A nanobody against a YebC/PmpR family regulator

The starting design is a nanobody that sits against a YebC/PmpR family DNA-binding transcriptional regulator from Gammaproteobacteria, possibly just one domain of that protein.

Target sequence: NLGTDGSVAYMFEHKGQISFAPGVDEEALMDAALEAGADDVVVNDDGSIDVFTTFADFISVNEALAAAGFKGDEAEVTMIPSTTATLDLET

Starting nanobody: QVQLQESGGGLVQAGGSLRLSCAASGSISGFLFMTWYRQAPGKQREWVATMLNAGYTEYASSVEGRFTLSRDNAKNTVYLQMNSLKPEDTAVYYCNLFQRSDYYWGQGTQVTVSS

The two are predicted to dock like this:
Amino acid sequence: NLGTDGSVAYMFEHKGQISFAPGVDEEALMDAALEAGADDVVVNDDGSIDVFTTFADFISVNEALAAAGFKGDEAEVTMIPSTTATLDLET
Amino acid sequence: QVQLQESGGGLVQAGGSLRLSCAASGSISGFLFMTWYRQAPGKQREWVATMLNAGYTEYASSVEGRFTLSRDNAKNTVYLQMNSLKPEDTAVYYCNLFQRSDYYWGQGTQVTVSS
């Protein structure tokens, strides 16, 4: 039993994040991003969209979105917790 | 606009080392990502390693422990130190700079590792 108390640590991953202002075609952008290998696409309440990628896929996702007519407004690095939490004995 | 020029490639014996340089025509102090890719004949472009502005680095599993990124902001240059080279590392190596929502590619430098 891997409990959540003291014996299990959450893992974090660095992700690339590409942000789009409100007004883009949300469905088309989401389809293009996920097809290109994005890890997640979040449509925010204000209509802005965030696309998350690994560093390995960051440039190729950007290239695919540009080919589909979408250019990101901003990019940044974010830390995303992993849902597969297993304590590494080499901590 | 930033122009990138890779150098340091060449022919090297398996087990050997090379240091690749990616020199930028302007300041690299504001980059978000500096990334090395490689492409072997008949294969798709493969991610090799990424450096963040803050210094964090990640490597493809195929090169981790053998390749090391570093930089010299005064020279506007990022380096890829490649040790324990293998024939499967043979490829054209490209650097990519991502800055302010745009990205720039260098023209590539050939690395050939003979057995």
């Amino acid at each position: 039993n891997l409990g959540t108390d003291g014996s299990v640590a959450y893992m974090f991953e660095h992700k690339g994040q590409i942000s789009f202002a409100p007004g883009v075609d949300e469905e088309a952008l989401m389809d293009a991003a996920l097809e290109a290998g994005a890890d997640d696409v979040v449509v925010n309440d204000d209509g802005s969209i965030d696309v998350f990628t690994t560093f390995a896929d960051f440039i190729s996702v950007n290239e695919a979105l540009a080919a589909a007519g979408f250019k990101g407004d901003e990019a940044e690095v974010t830390m995303i917790p992993s849902t597969t939490a297993t304590l590494d004995l080499e901590t | 606009q930033v122009q990138l020029q890779e150098s340091g490639g060449g022919l090297v014996q398996a087990g050997g080392s090379l240091r690749l340089s990616c020199a930028a025509s302007g300041s690299i102090s504001g980059f978000l990502f500096m990334t090395w890719y490689r492409q072997a004949p008949g294969k798709q472009r493969e991610w090799v390693a990424t450096m963040l502005n803050a210094g964090y680095t990640e490597y493809a599993s195929s090169v981790e422990g053998r390749f090391t990124l570093s930089r010299d902001n005064a020279k506007n240059t990022v380096y890829l130190q490649m040790n324990s080279l293998k024939p499967e590392d043979t490829a054209v190596y490209y650097c990519n700079l991502f800055q302010r929502s745009d990205y720039y590619w260098g023209q590539g430098t050939q690395v050939t590792v003979s057995s």

Residues are numbered sequentially along each chain, without an antibody numbering scheme. All structures here are computed, and every effect on binding is a judgment drawn from those models rather than a measurement.

The nanobody covers a helical surface formed by target F55, A56, F58, I59, N62 and E63, along with neighboring strand residues H14, A75 and V77. Its CDR1 and CDR2 loops gather around target F55 and the strands, while CDR3 runs across target I59 and reaches K71 in a loop. The framework joins in: binder Y37, W47 and W105 lie against the helical surface, and binder R45 forms a salt bridge with target E63. Each round mutates the nanobody and compares the variant with the working design, the best one so far.

Round 1. Does the variant with Y56N in CDR2 and S101E in CDR3 bind less well than the starting design? Prediction: yes, less well. Binder Y56 rests against target H14 and F55, whereas the smaller asparagine only grazes H14. Binder E101 trades a backbone hydrogen bond to target K71 for packing and a salt bridge with that lysine. Binder Y103 also loses target N62, and binder W105 loses target I59. The cost cannot be assigned to either mutation alone.

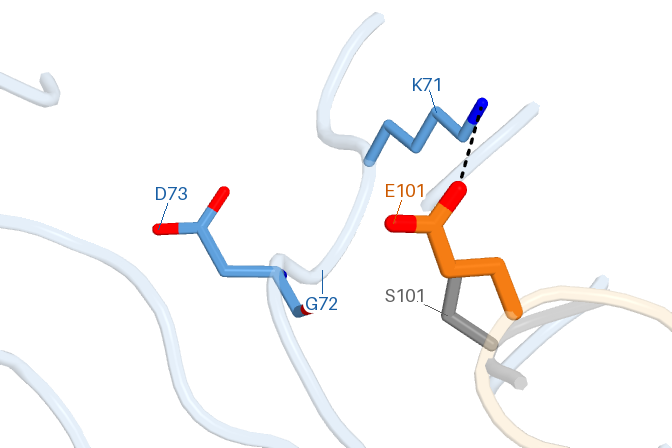
S101E near target K71, G72 and D73, with the old side chain in gray, the new one in orange and target residues in blue. Throughout, dashed lines are the polar contacts of just the one model drawn; a bond that most other predictions lack is treated as absent in the text.

Round 2. Does D102E in CDR3 undermine what the working design does well? Prediction: yes, it undermines it. Glutamate keeps the aspartate's salt bridge to target K71. A backbone hydrogen bond appears between binder R100 and target A75, while binder Y103 slips off target N62. The extra methylene may make the loop adjust to hold the same charge pair.

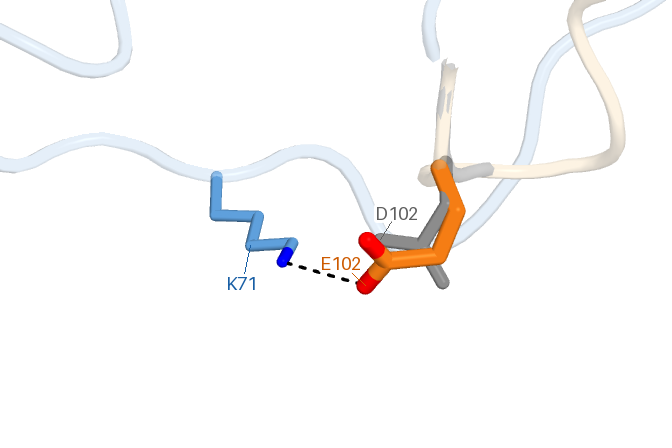
D102E beside target K71.

Round 3. Would Y56K in CDR2 together with F98Y in CDR3 tighten or loosen the grip on the target? Prediction: loosen it. Binder K56 still meets target H14 but gives up the tyrosine's contact with F55. Binder Y98 keeps the phenylalanine's contacts with target F58 and A75 and adds I59. Lost ring packing at position 56 is a plausible cause, though the pairing hides what each mutation does.

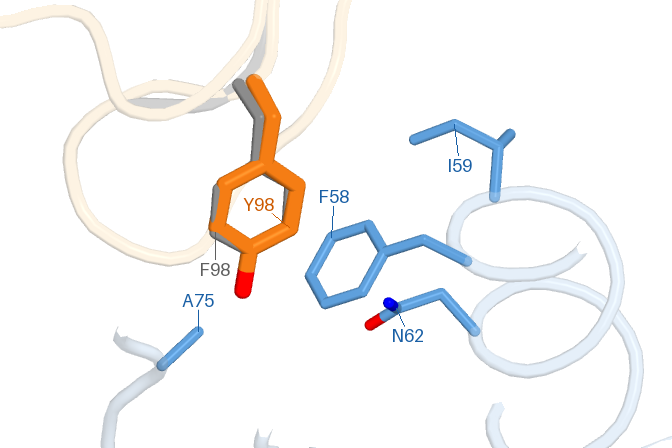
F98Y among target F58, I59, N62 and A75.

Round 4. Does the D102L variant bind less well than the working design? Prediction: yes, it binds more weakly. Leucine is close to aspartate in shape but has no charge, so the salt bridge to target K71 disappears and no lasting contact replaces it. Binder Y103 again loses target N62. This CDR3 position appears to need an acid facing the lysine.

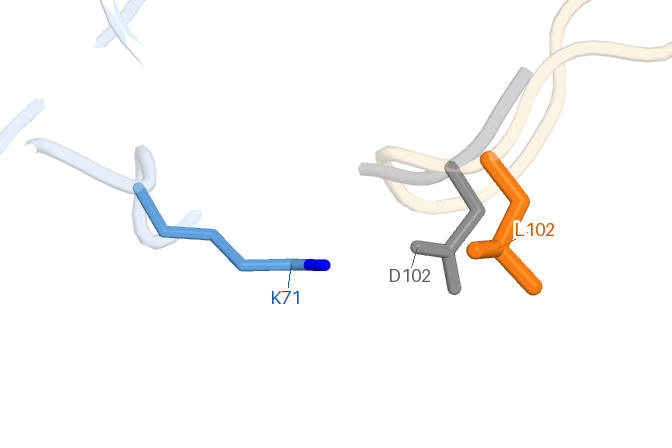
D102L beside target K71.

Round 5. Does T50S in CDR2 undermine the working design's hold? Prediction: yes, it weakens it. Serine touches target F55 as threonine does, but has no methyl group to fill the space beside the ring, which may account for the drop. Elsewhere, binder F98 picks up target N62 and binder Y103 lets go of target I59.

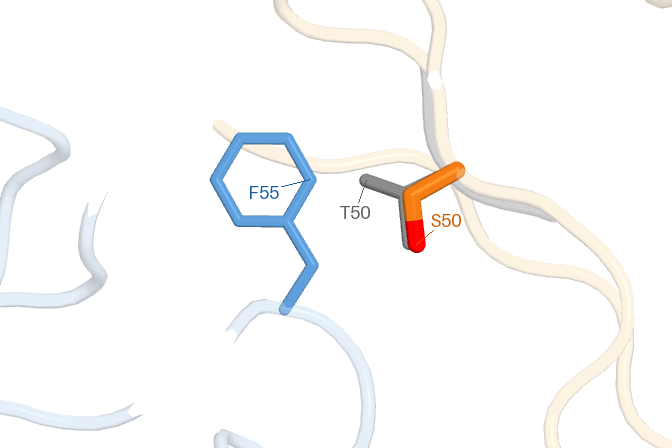
T50S next to target F55.

Round 6. Would L32I in CDR1 tighten or loosen the grip? Prediction: loosen it. Binder L32 sits against target A75, whereas isoleucine only brushes A75 and E76. The two side chains are equally large, but isoleucine branches nearer the backbone, which probably leaves its bulk poorly placed to reach this strand.

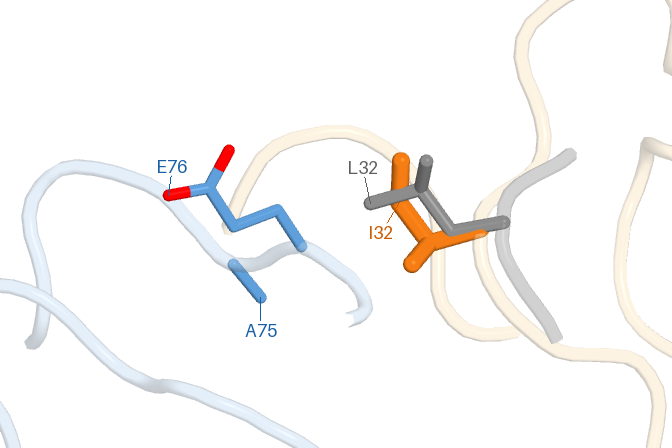
L32I near target A75 and E76.

Round 7. Does the variant with F33W in CDR1 bind less well? Prediction: yes, less well. Tryptophan occupies the same hydrophobic patch as phenylalanine, made of target F55, F58 and V77, but its neighbors shift. Binder Y56, N96 and Y103 lose target F55, I59 and E63 respectively, while binder L52 gains target H14. The larger ring system seems to crowd the interface.

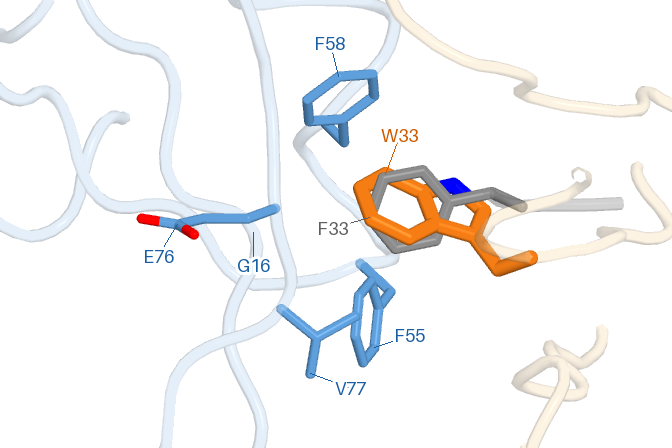
F33W with target F55, F58 and V77.

Round 8. Does L52I in CDR2 undermine what the working design does well? Prediction: no, it builds on it. Isoleucine lies against target F55 and V77, just as leucine does, so the contacts alone do not explain the gain. Its branching may simply fit this nonpolar surface better. L52I is carried into the working design.

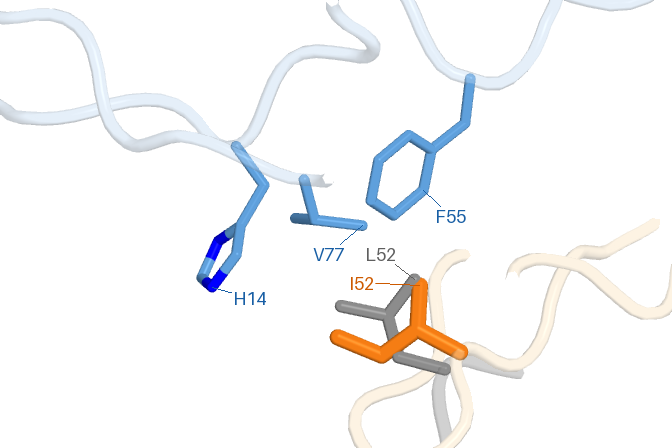
L52I with target H14, F55 and V77.

Round 9. Would F33K in CDR1 tighten or loosen the grip? Prediction: loosen it greatly. Phenylalanine nestles among target F55, F58 and V77, but the lysine variant has no reliable modelled placement, so its contacts cannot be read. A likely reason is the cost of burying a charge among nonpolar side chains.

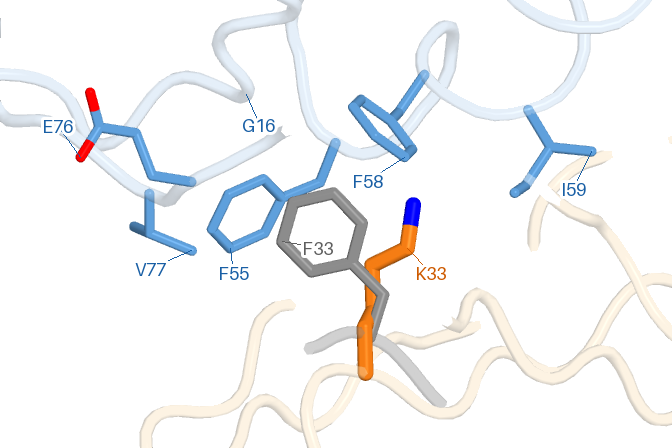
F33K laid onto the earlier design's pose, near target F55, F58, I59 and V77.

Round 10. Does the variant with Y56A in CDR2 and S101E in CDR3 bind less well? Prediction: yes, far less well. Alanine loses the tyrosine's contact with target F55 and scarcely reaches H14. In the current working design, binder S101 hydrogen bonds through backbone to target K71 and also to the backbone of D73, while glutamate holds no stable contact. Binder Y103 and W105 lose target N62 and I59 respectively. Both mutated sites give up interactions, so either could drive the decline.

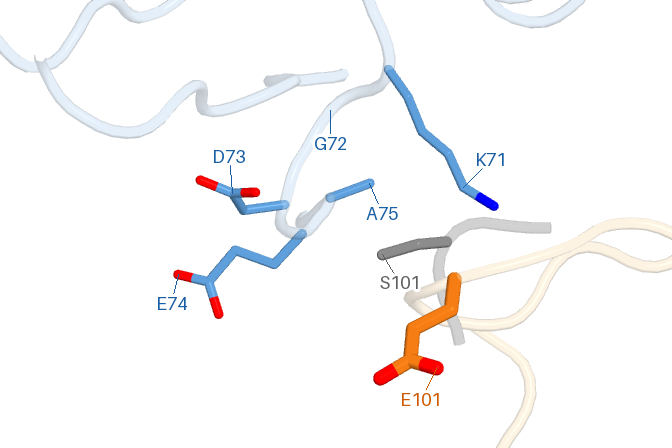
S101E alongside target K71 through A75.

Round 11. Do F33H in CDR1 and Y56F in CDR2 undermine the working design? Prediction: yes, severely. The original rings both touch target F55, but the variant cannot be positioned on the target with any certainty. Polar histidine in a hydrophobic patch is the likelier culprit, given the result with lysine, although removing the tyrosine's hydroxyl may also matter.

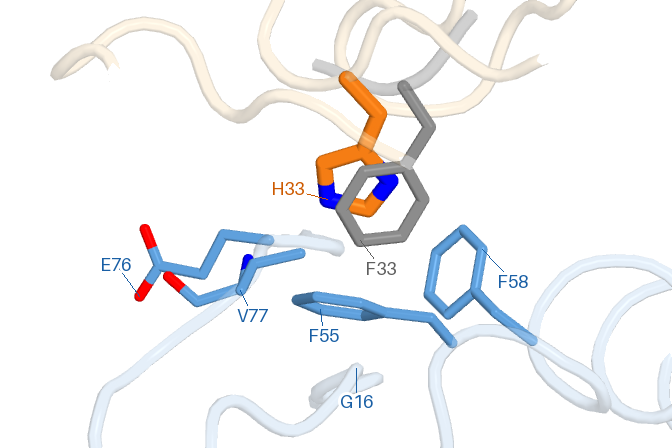
F33H near target F55, F58 and V77.

Round 12. Would D102E, now in a design carrying I52, tighten or loosen the grip? Prediction: loosen it. As in round 2, the salt bridge with target K71 survives and binder Y103 parts from target N62. Taken with the leucine result, this suggests that both the charge and the short reach of aspartate matter.

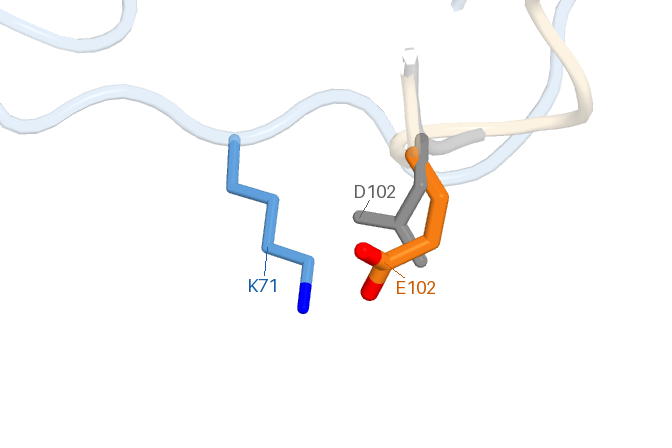
D102E facing target K71.

Round 13. Does the variant with F33L in CDR1 and A54E in CDR2 bind less well? Prediction: no, it binds better. Leucine keeps the phenylalanine's contacts with target F55, F58 and V77, while neither alanine nor glutamate at binder position 54 steadily engages the target. This round alone cannot divide the credit. Binder Y103 loses target N62 here too, so that contact seems dispensable. Both mutations join the working design.

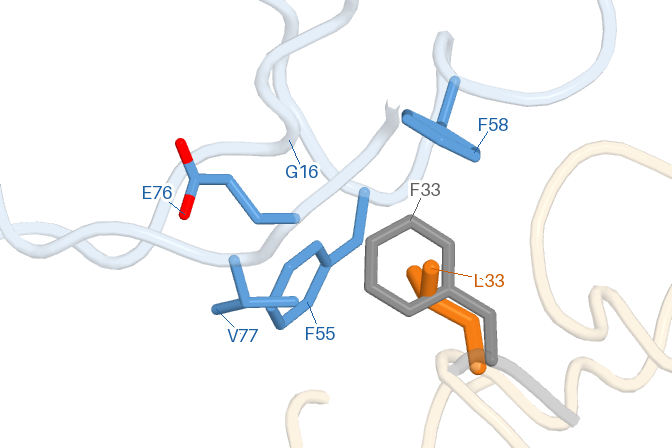
F33L among target F55, F58 and V77.

Round 14. Does the reversal L33F, with binder E54 retained, undermine the working design? Prediction: yes, it sets it back. Both side chains meet target F55, F58 and V77, so the difference presumably lies in fit. This comparison isolates position 33 and favors leucine. Across the residues tried, the patch appears to prefer a nonpolar side chain of moderate size.

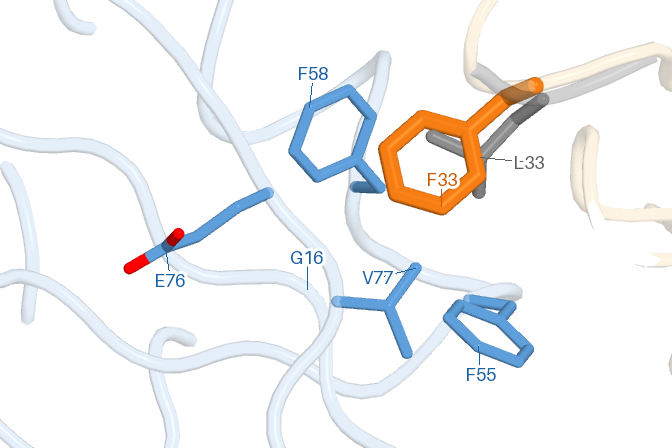
L33F among target F55, F58 and V77.

Round 15. Would E58Q in CDR2 tighten or loosen the grip? Prediction: loosen it. Glutamine leans on target F55 as glutamate does, and the contacts offer no explanation. The main chemical change is the loss of a negative charge, but binder E58 has no salt bridge to the target to lose.

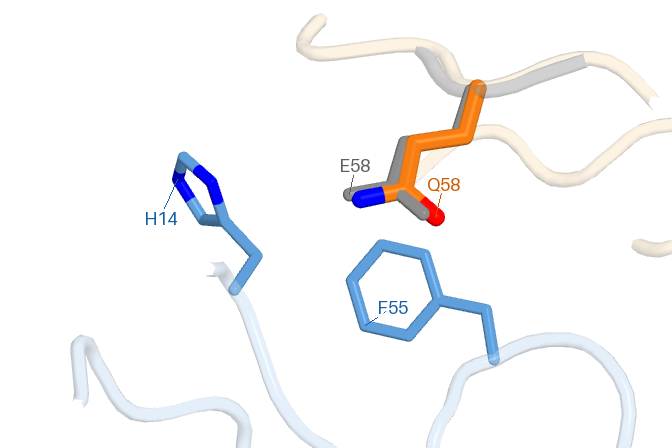
E58Q near target H14 and F55.

Round 16. Does the variant with N96F in CDR3 bind less well? Prediction: yes, much less well. The compact asparagine sits against target I59, and with phenylalanine no trustworthy arrangement of the complex emerges. A ring might seem a good partner for isoleucine, but binder Y37, Y103 and W105 already surround that residue and probably leave too little room.

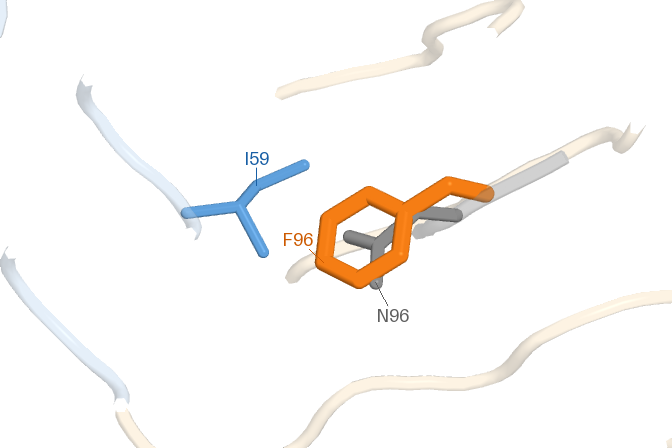
N96F beside target I59.

Round 17. Does S101T in CDR3 undermine what the working design does well? Prediction: no, it improves on it. Threonine retains the serine's backbone hydrogen bond to target K71, makes a further hydrogen bond to that residue and settles against target E74. Keeping a hydroxyl while adding a methyl group seems to suit this polar edge of the site. S101T enters the working design.

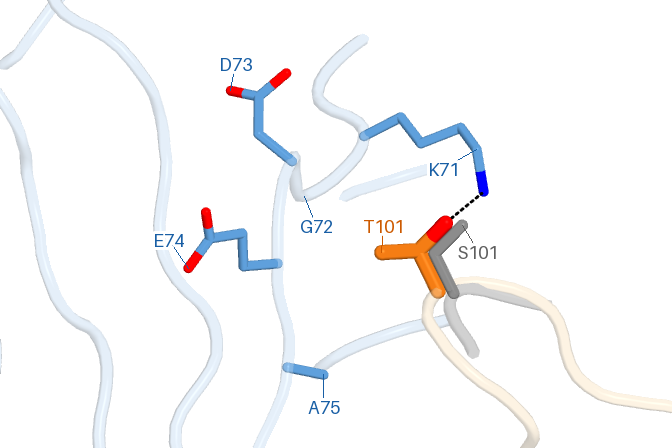
S101T alongside target K71 through A75.

Round 18. Would Y56I in CDR2 tighten or loosen the grip? Prediction: loosen it. Isoleucine keeps the tyrosine's contact with target H14 but loses F55, and binder I52 gaining target H14 does not make up for it. With this mutation made alone, the result points to the value of a ring broad enough to span target H14 and F55.

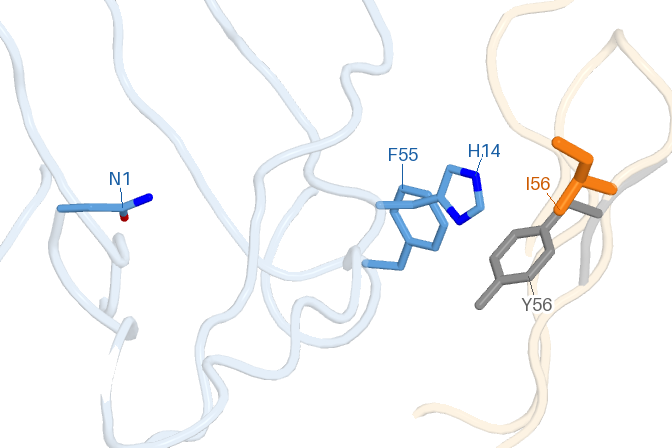
Y56I near target N1, H14 and F55.

The best design overall is the one from round 17, carrying F33L, L52I, A54E and S101T. It is predicted to bind far better than the starting design, and its interface is modelled with confidence.

Final nanobody: QVQLQESGGGLVQAGGSLRLSCAASGSISGFLLMTWYRQAPGKQREWVATMINEGYTEYASSVEGRFTLSRDNAKNTVYLQMNSLKPEDTAVYYCNLFQRTDYYWGQGTQVTVSS

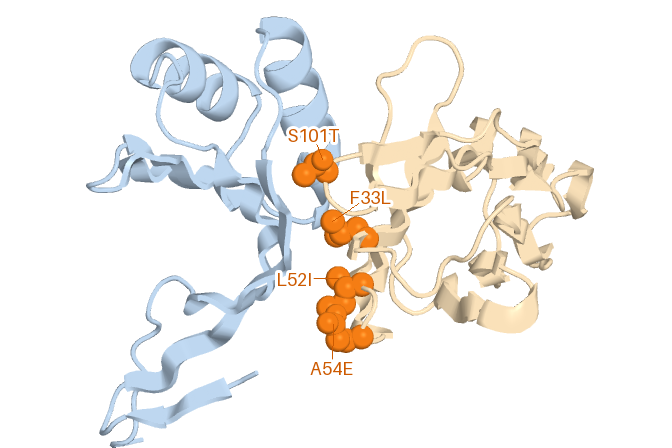
The whole final complex, with the target in pale blue, the binder in pale orange and the side chains that differ from the start as orange spheres.

For this target, the predictions favor closely fitted nonpolar side chains around its F55, F58 and V77: leucine at binder position 33 and isoleucine at 52, supported by threonine at 50 and tyrosine at 56. Leucine at binder position 32 suits the strand at target A75. Glutamate is preferred to glutamine at binder position 58 for unclear reasons, and the contribution of binder E54 remains unresolved.

Around target I59, the favored design keeps a compact asparagine at binder position 96 amid the aromatic Y37, F98, Y103 and W105. At the polar edge, the predictions favor threonine at binder position 101 and aspartate at 102, both engaging target K71. Binder R45 and W47 also hold the helical surface, though neither is varied.

The changes to avoid, as modelled, are charge or extra bulk at binder position 33 (and probably a polar ring), a large ring at 96, loss of the ring at 56, and a longer or uncharged side chain at 102.